# Designing a minibinder for a Bacillaceae sigma subunit

The target is a protein from Bacillaceae annotated as an RNA polymerase sigma subunit, possibly just one domain of it.

Target sequence: MTTDFKLTEMEYIAYAKLKEDLNEAHIKGLKPVSIAKIYVQANLDEELEVVYELYTDRTDVHIIPKEEFFENKNRSTKEQLLEIFDGIQKGTFIEEDGGTGHITYTRTSGEPGHFSMIKDEDGIWNVSFMPIQ

The binder is a helical miniprotein of 94 residues.

Starting sequence: GELSPEEGYELFKSKLERLLDFLEFNIDDPKFRKYTPSEKQLKKLKRFYRRFAEPYVEREGRGISEEDVEELVELLRKGDYERAIDFLKRILRR

Co-folded model of the target and the binder:
């Protein structure tokens, strides 16, 4: 993990408020990279309700049902998460057609990393689940 | 907004790289193993290939083929994510 993967104060406040009420209004106005950082932090903290809330609710996207998502606590280890998302805080967001986009980043190993995002119907960038849209 | 064939192909490869990273993140989660994408999502992947990658592949006569995409789609339809990961790694090396 790089030493730069800490939430900024604004990101931390938004994340704290999101944990309190699961209201995506708290991330409105954050840059896509900031939302991705909150997603990674929520996974590290095992805040699964926040993780699930950050997936898109677009009606044309099939995501894992909520009850299945919470069915058990087997998640990637903290080590796996840090390895997968290493460098995402320094990533570049690229917006695409049709309300999709992605963050490209470079891990400390030199390997490229890629993270898909999709804009919800209310204009807030969310995390893509199964990014084949 | 118009992409060259090369830019479209790289955009398509970028989408597959994002899918690979997603699958590797989720492969060890038992609840993910019950999930399969909808036929609508699978059709969109094939449409994305035709729109962005096919012009390059037709011009160059090489690269990730439509048959590769059909095999990937079938692996995803079956939820065979271990094989999907291995397959993605192979075709992205081409």
């Amino acid at each position: 993990m790089t030493t730069d993967f800490k939430l900024t104060e604004m990101e931390y406040i938004a994340y704290a408020k999101l944990k309190e009420d699961l209201n995506e209004a708290h991330i409105k106005g954050l840059k896509p990279v900031s939302i991705a950082k909150i997603y990674v932090q929520a996974n590290l903290d095992e805040e699964l309700e926040v993780v699930y809330e950050l997936y898109t609710d677009r009606t044309d996207v099939h995501i894992i049902p909520k009850e299945e998502f919470f069915e058990n606590k087997n998640r990637s280890t903290k080590e796996q998460l840090l390895e997968i998302f290493d460098g995402i805080q320094k990533g570049t967001f690229i917006e695409e057609d049709g309300g999709t986009g992605h963050i490209t980043y470079t891990r400390t190993s030199g390997e490229p990393g890629h993270f898909s995002m999709i804009k919800d119907e209310d204009g807030i960038w969310n995390v893509s689940f199964m990014p084949i849209q | 907004g118009e992409l060259s064939p090369e830019e479209g192909y790289e955009l398509f490869k970028s989408k597959l790289e994002r899918l690979l990273d997603f699958l590797e993140f989720n492969i060890d989660d038992p609840k993910f193993r019950k999930y399969t994408p909808s036929e609508k999502q699978l059709k969109k992947l094939k449409r994305f290939y035709r729109r962005f990658a096919e012009p390059y592949v037709e011009r160059e006569g090489r690269g990730i083929s439509e048959e590769d995409v059909e095999e990937l789609v079938e692996l995803l339809r079956k939820g065979d994510y271990e094989r999907a990961i291995d397959f993605l790694k192979r075709i992205l090396r081409r």

The site spans target helices bearing Tyr39, Leu81, Ile84 and Phe85, strands bearing Glu96, His102, Arg107 and His114, and loops that include His62 to Ile64 and Phe129 to Gln133. All structures and effects on binding described here come from computation, not experiment. Mutations are always in the binder, and each design builds on the best design so far.

## Design 1

Problem: Leu19, in helix 1, packs on target Ile132, and loop residue Asp28 grazes target Gln80. Lys31, in helix 2, lies against target Ile64, Glu68 and Phe69. Is L19Y+D28F+K31M predicted to bind more weakly or more strongly than the starting design?

Solution: Predicted binding is weaker, so the start is retained. The variant cannot be placed on the target with confidence, and the three mutations cannot be judged separately.

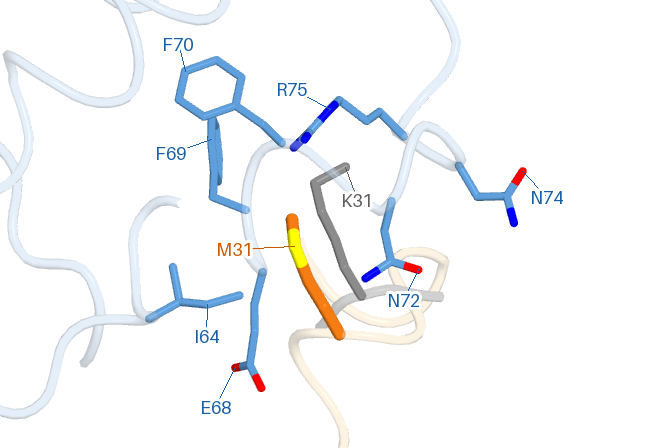
K31M near target Ile64, Glu68 and Phe69, with the old side chain gray, the new one orange and target residues blue. Only one of the repeated predictions is pictured each time, with dashes for its possible hydrogen bonds; the discussion ignores those that don't recur across predictions.

## Design 2

Problem: In helix 1, Leu11 rests on target Glu96 and Leu19 on target Ile132. How should L11E+L19Q rank against the best design so far?

Solution: Below it in predicted binding, so it is dropped. No reliable complex emerges. Polar glutamine may suit Ile132 poorly, but either mutation could be responsible.

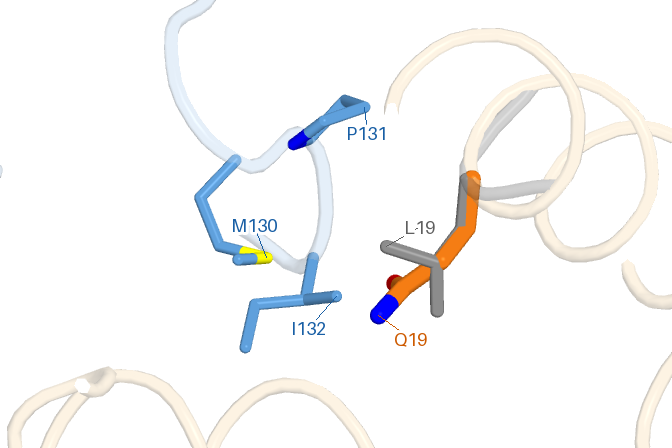
L19Q, with the variant laid onto the earlier design's pose, beside target Met130, Pro131 and Ile132.

## Design 3

Problem: Arg18, in helix 1, forms a salt bridge with target Glu96 and packs on target His102, His114 and Ser116. Asp28 brushes target Gln80. Does R18Q+D28G hurt predicted binding?

Solution: No, it is predicted to help, and both mutations are carried forward. Gln18 hydrogen-bonds to target Glu96, His102 and Ser116, while binder Lys15 takes over the salt bridge. An amide both donates and accepts hydrogen bonds, which may suit this polar patch. Gly28 has no lasting contact but could contribute by loosening its loop.

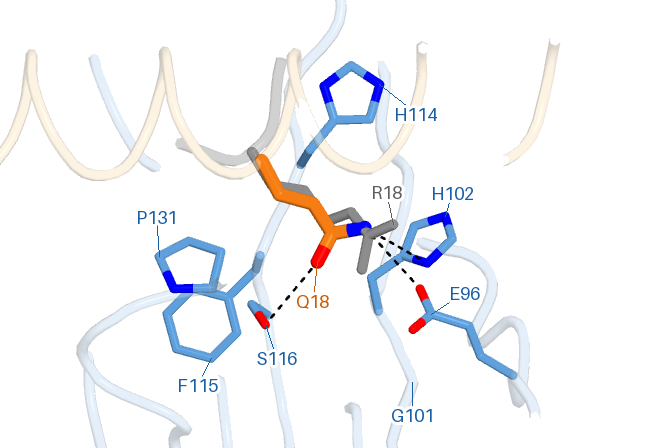
R18Q among target Glu96, His102, His114 and Ser116.

## Design 4

Problem: Pro30, in helix 2, only just reaches target Asn72. Should P30A be a priority when choosing binders to make?

Solution: Yes, predicted binding rises, and Ala30 is kept. Its backbone hydrogen-bonds to target Asn72, and binder Asn26 and Asp29 now pack on target Phe129 and Ile84, respectively. Removing the proline ring frees a backbone NH and may let this segment settle closer.

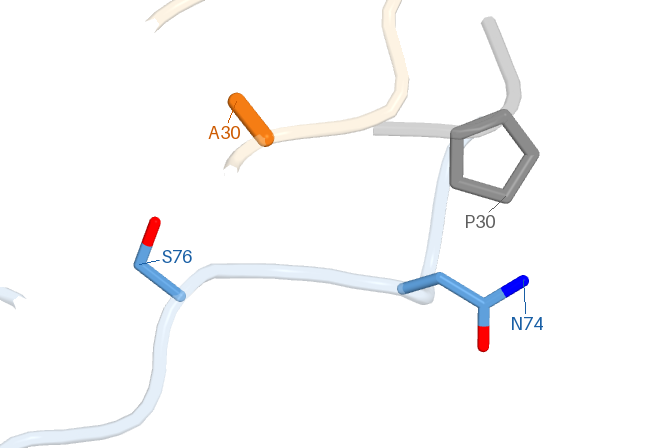
P30A, with the old binder laid onto the new pose, near target Asn74 and Ser76.

## Design 5

Problem: Loop residue Tyr35 hydrogen-bonds to the backbone of target His62 and packs on that residue, Ile63, Ile64 and Phe129. Gln41, in helix 3, lightly touches target His62, Met130 and Ile132. Is Y35Q+Q41E expected to be a poorer binder than the best design so far?

Solution: Yes, it is predicted to be far poorer and is discarded. Its placement on the target is uncertain. Losing the broad aromatic ring is a plausible cause, though the new charge at 41 may also matter.

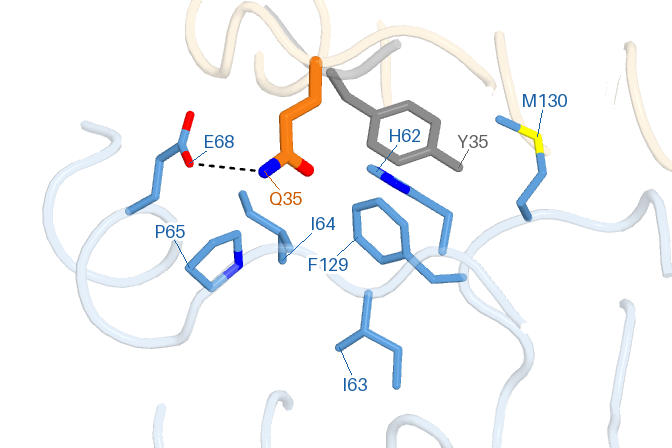
Y35Q beside target His62, Ile63, Ile64 and Phe129.

## Design 6

Problem: Glu17, in helix 1, packs on and hydrogen-bonds to target His114. Arg93, in helix 5, has no persistent target contact. Is E17Y+R93G expected to bind more weakly or more strongly?

Solution: Probably neither; predicted binding is roughly equal, and neither mutation is adopted. Tyr17 packs on His114 without the hydrogen bond, perhaps an even trade. Gly93 stays out of the interface.

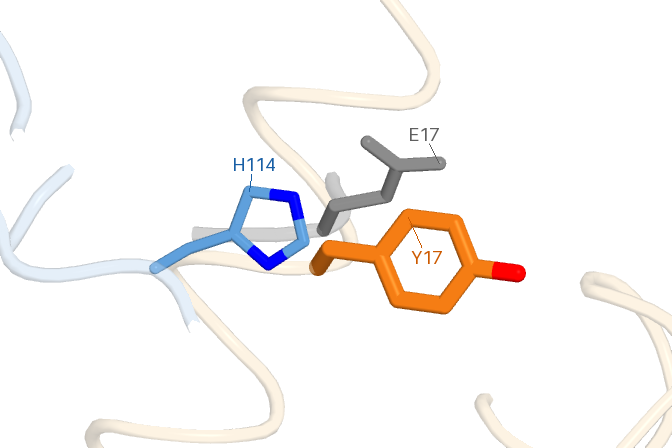
E17Y beside target His114.

## Design 7

Problem: Leu19 now packs on target Met130. Where should L19S rank against the best design so far?

Solution: Far below it in predicted binding, so Leu19 stays. Ser19 hydrogen-bonds to the backbone of target Pro131, but the Met130 packing disappears. With tyrosine and glutamine also appearing in lower-ranked designs, this spot seems to prefer a medium-sized, nonpolar side chain.

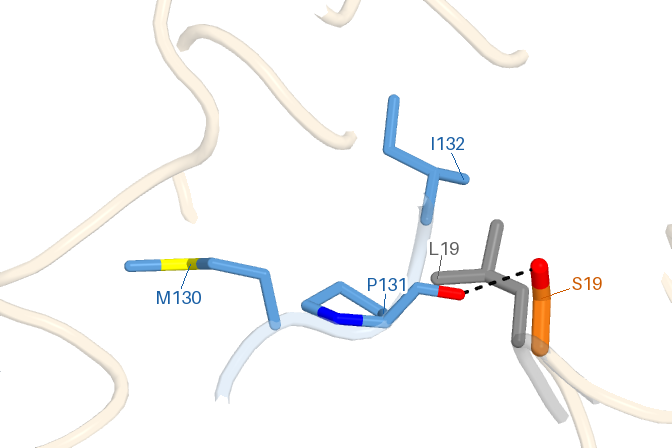
L19S beside target Met130, Pro131 and Ile132.

## Design 8

Problem: Phe25, in helix 1, sits among target Tyr39, Leu81, Ile84 and Phe85. Does F25V hurt computed binding?

Solution: Yes, the predicted loss is large, and Phe25 stays. Val25 keeps Ile84 and Phe85 and gains a backbone hydrogen bond to target Ser76, but loses Tyr39 and Leu81. Valine is probably too short to fill this hydrophobic pocket.

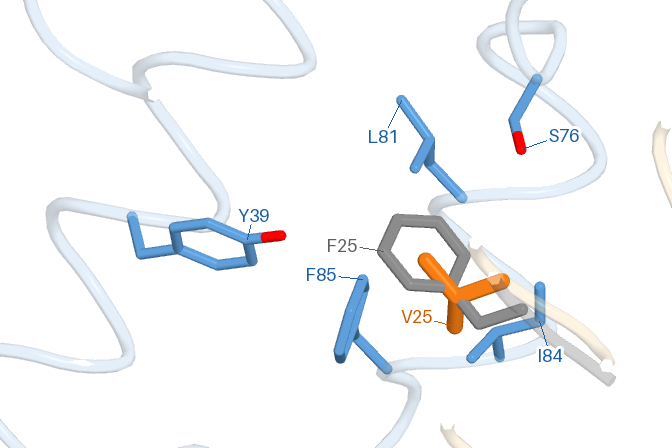
F25V among target Tyr39, Ser76, Leu81, Ile84 and Phe85.

## Design 9

Problem: In helix 2, Lys31 now packs on target Asn74, while Lys34 skims target Glu68. Should K31N+K34P be prioritized?

Solution: No, predicted binding falls sharply, and the pair is dropped. No dependable binding arrangement is found. Proline may disrupt the helix just before binder Tyr35, although its effect cannot be separated from that of Asn31.

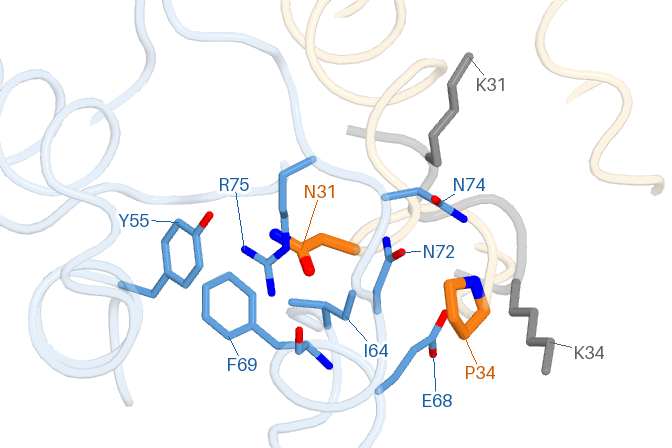
K31N+K34P, with the variant laid onto the earlier design's pose, near target Ile64, Glu68 and Asn74.

## Design 10

Problem: Asp21, in helix 1, hydrogen-bonds to the side chain and backbone of target His114. Lys31 rests on target Asn74, and Lys40, in helix 3, makes no regular contact. Is D21E+K31A+K40E expected to be a poorer binder than the best design so far?

Solution: No, it is predicted to be better, and all three mutations are carried forward. Glu21 keeps both hydrogen bonds and adds a salt bridge to target Arg107, probably thanks to its extra methylene. Ala31 packs on target Glu68, and Glu40 remains uninvolved. The gain cannot be assigned to one mutation.

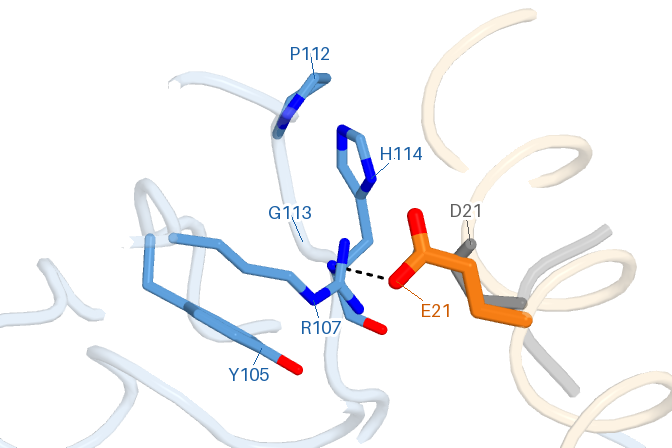
D21E near target Arg107, Gly113 and His114.

## Design 11

Problem: Glu21 links target Arg107 and His114. Is E21L predicted to bind more weakly or more strongly?

Solution: Predicted binding is much weaker, so Glu21 stays. Leu21 packs on target Ile84 and His114 but can form neither the salt bridge nor the side-chain hydrogen bonds. Nonpolar contact appears to be a poor substitute for the carboxylate here.

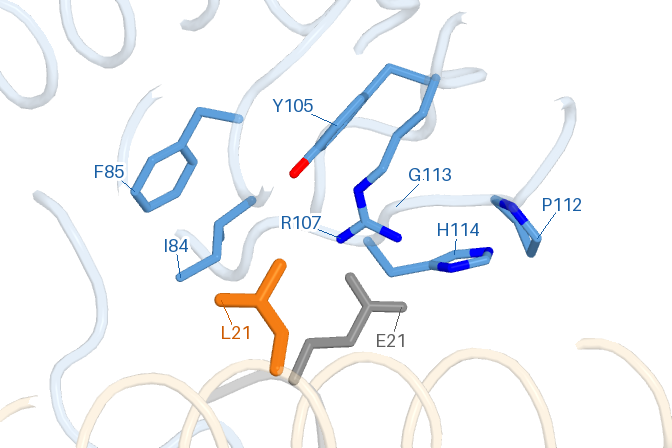
E21L near target Ile84, Arg107 and His114.

## Design 12

Problem: Lys44, in helix 3, forms a salt bridge with target Asp60 and packs on target Gln133. How should K44L rank against the best design so far?

Solution: Below it in predicted binding, so it is set aside. Leu44 loses both contacts and only grazes target Ile132. A branched, nonpolar side chain may be ill suited to these polar neighbors.

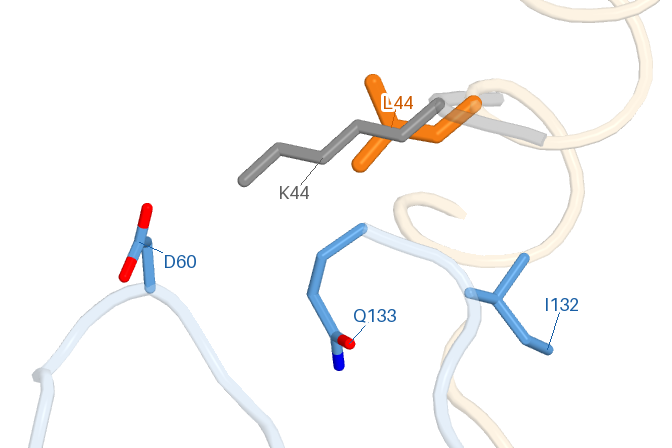
K44L near target Asp60, Ile132 and Gln133.

## Design 13

Problem: Lys44 still contacts target Asp60 and Gln133. Does K44Q hurt modelled binding?

Solution: No, predicted binding is essentially unchanged, and Lys44 is retained. Gln44 gives up the salt bridge but still packs on Gln133. Taken with the leucine result, this suggests that reach and polarity matter more than charge.

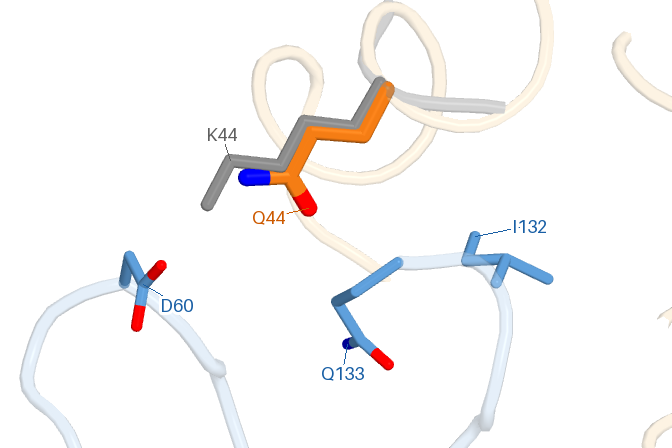
K44Q near target Asp60, Ile132 and Gln133.

## Design 14

Problem: Phe25 occupies the pocket of target Tyr39, Leu81, Ile84 and Phe85. Phe48, in helix 3, has no stable target contact. Should F25Y+F48Y be prioritized?

Solution: No, predicted binding drops steeply, and both phenylalanines stay. Tyr25 touches target Ser76, Leu81 and Ile84 but loses Tyr39 and Phe85, suggesting that the pocket accommodates a hydroxyl poorly. Tyr48 remains off the interface, though it could affect the binder's own fold.

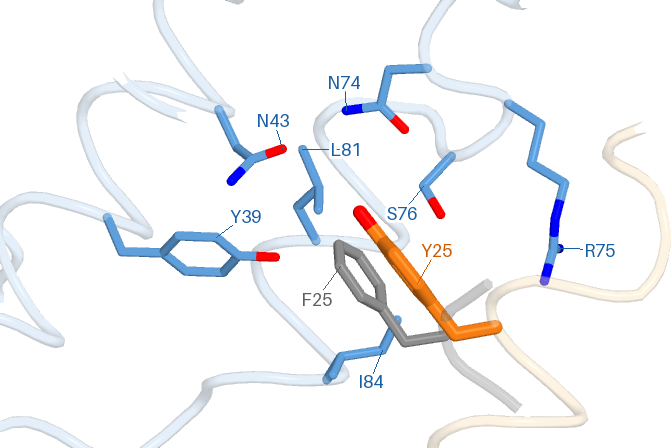
F25Y among target Tyr39, Ser76, Leu81 and Ile84.

## Design 15

Problem: Phe52, in helix 3, makes glancing contact with target Asp97. Is F52T expected to be a poorer binder than the best design so far?

Solution: No, it is predicted to be equivalent, and Phe52 is retained. Thr52 has no consistent contact, and binder Arg51 loses its salt bridge to Asp97. This edge of the interface probably contributes little.

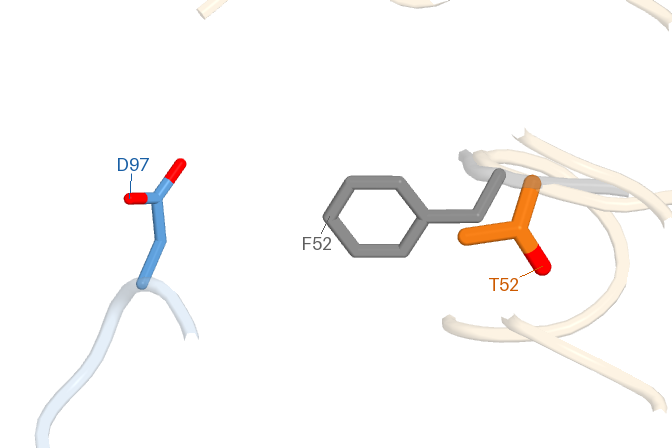
F52T near target Asp97.

## Design 16

Problem: Leu11 packs on target Glu96, and Glu17 on target His114. Is L11E+E17Y expected to bind more weakly or more strongly?

Solution: Predicted binding is stronger, and both mutations are kept. Tyr17 packs on His114, while binder Glu21 gains a hydrogen bond to target Tyr105 and packs on it and Ile84. Glu11, however, sits near the like-charged Glu96. Neither mutation was tested alone, and Tyr17 appeared in the neutral Design 6, so the contacts do not fully explain the gain.

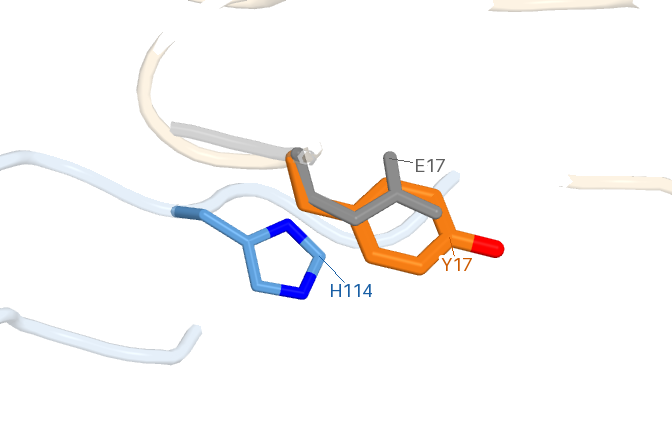
E17Y next to target His114.

## What this target wants from a binder

Design 16 is the best overall, with a confidently modelled interface and far better predicted binding than the start. It carries L11E+E17Y+R18Q+D21E+D28G+P30A+K31A+K40E.

Final sequence: GELSPEEGYEEFKSKLYQLLEFLEFNIGDAAFRKYTPSEEQLKKLKRFYRRFAEPYVEREGRGISEEDVEELVELLRKGDYERAIDFLKRILRR

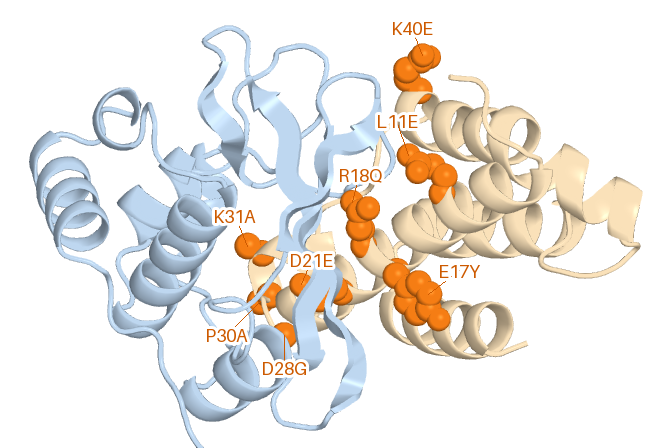
The final complex, with the target pale blue, the binder pale orange and side chains that differ from the start as orange spheres.

The predictions favor nonpolar anchors of the right size: binder Phe25 in the pocket of target Tyr39, Leu81, Ile84 and Phe85, and binder Leu19 against the target loop from Met130 to Ile132. Binder Phe22 and Phe32 also pack on target Phe129 and Met130, though neither was varied. Binder Tyr35, changed only in a pair, seems worth keeping against target His62 to Ile64.

Along the target's strands, the predictions favor polar partners: binder Glu21 for target Tyr105, Arg107 and His114 and, less certainly, binder Gln18 for target Glu96, His102 and Ser116. Elsewhere in the binder, they prefer alanine to proline at 30 and accept lysine or glutamine at 44.

They argue against shrinking Phe25, shortening Leu19 to serine, or putting leucine at 21 or 44. Tyrosine at 25, tyrosine or glutamine at 19, and proline at 34 also look risky, although each was tried only alongside other mutations.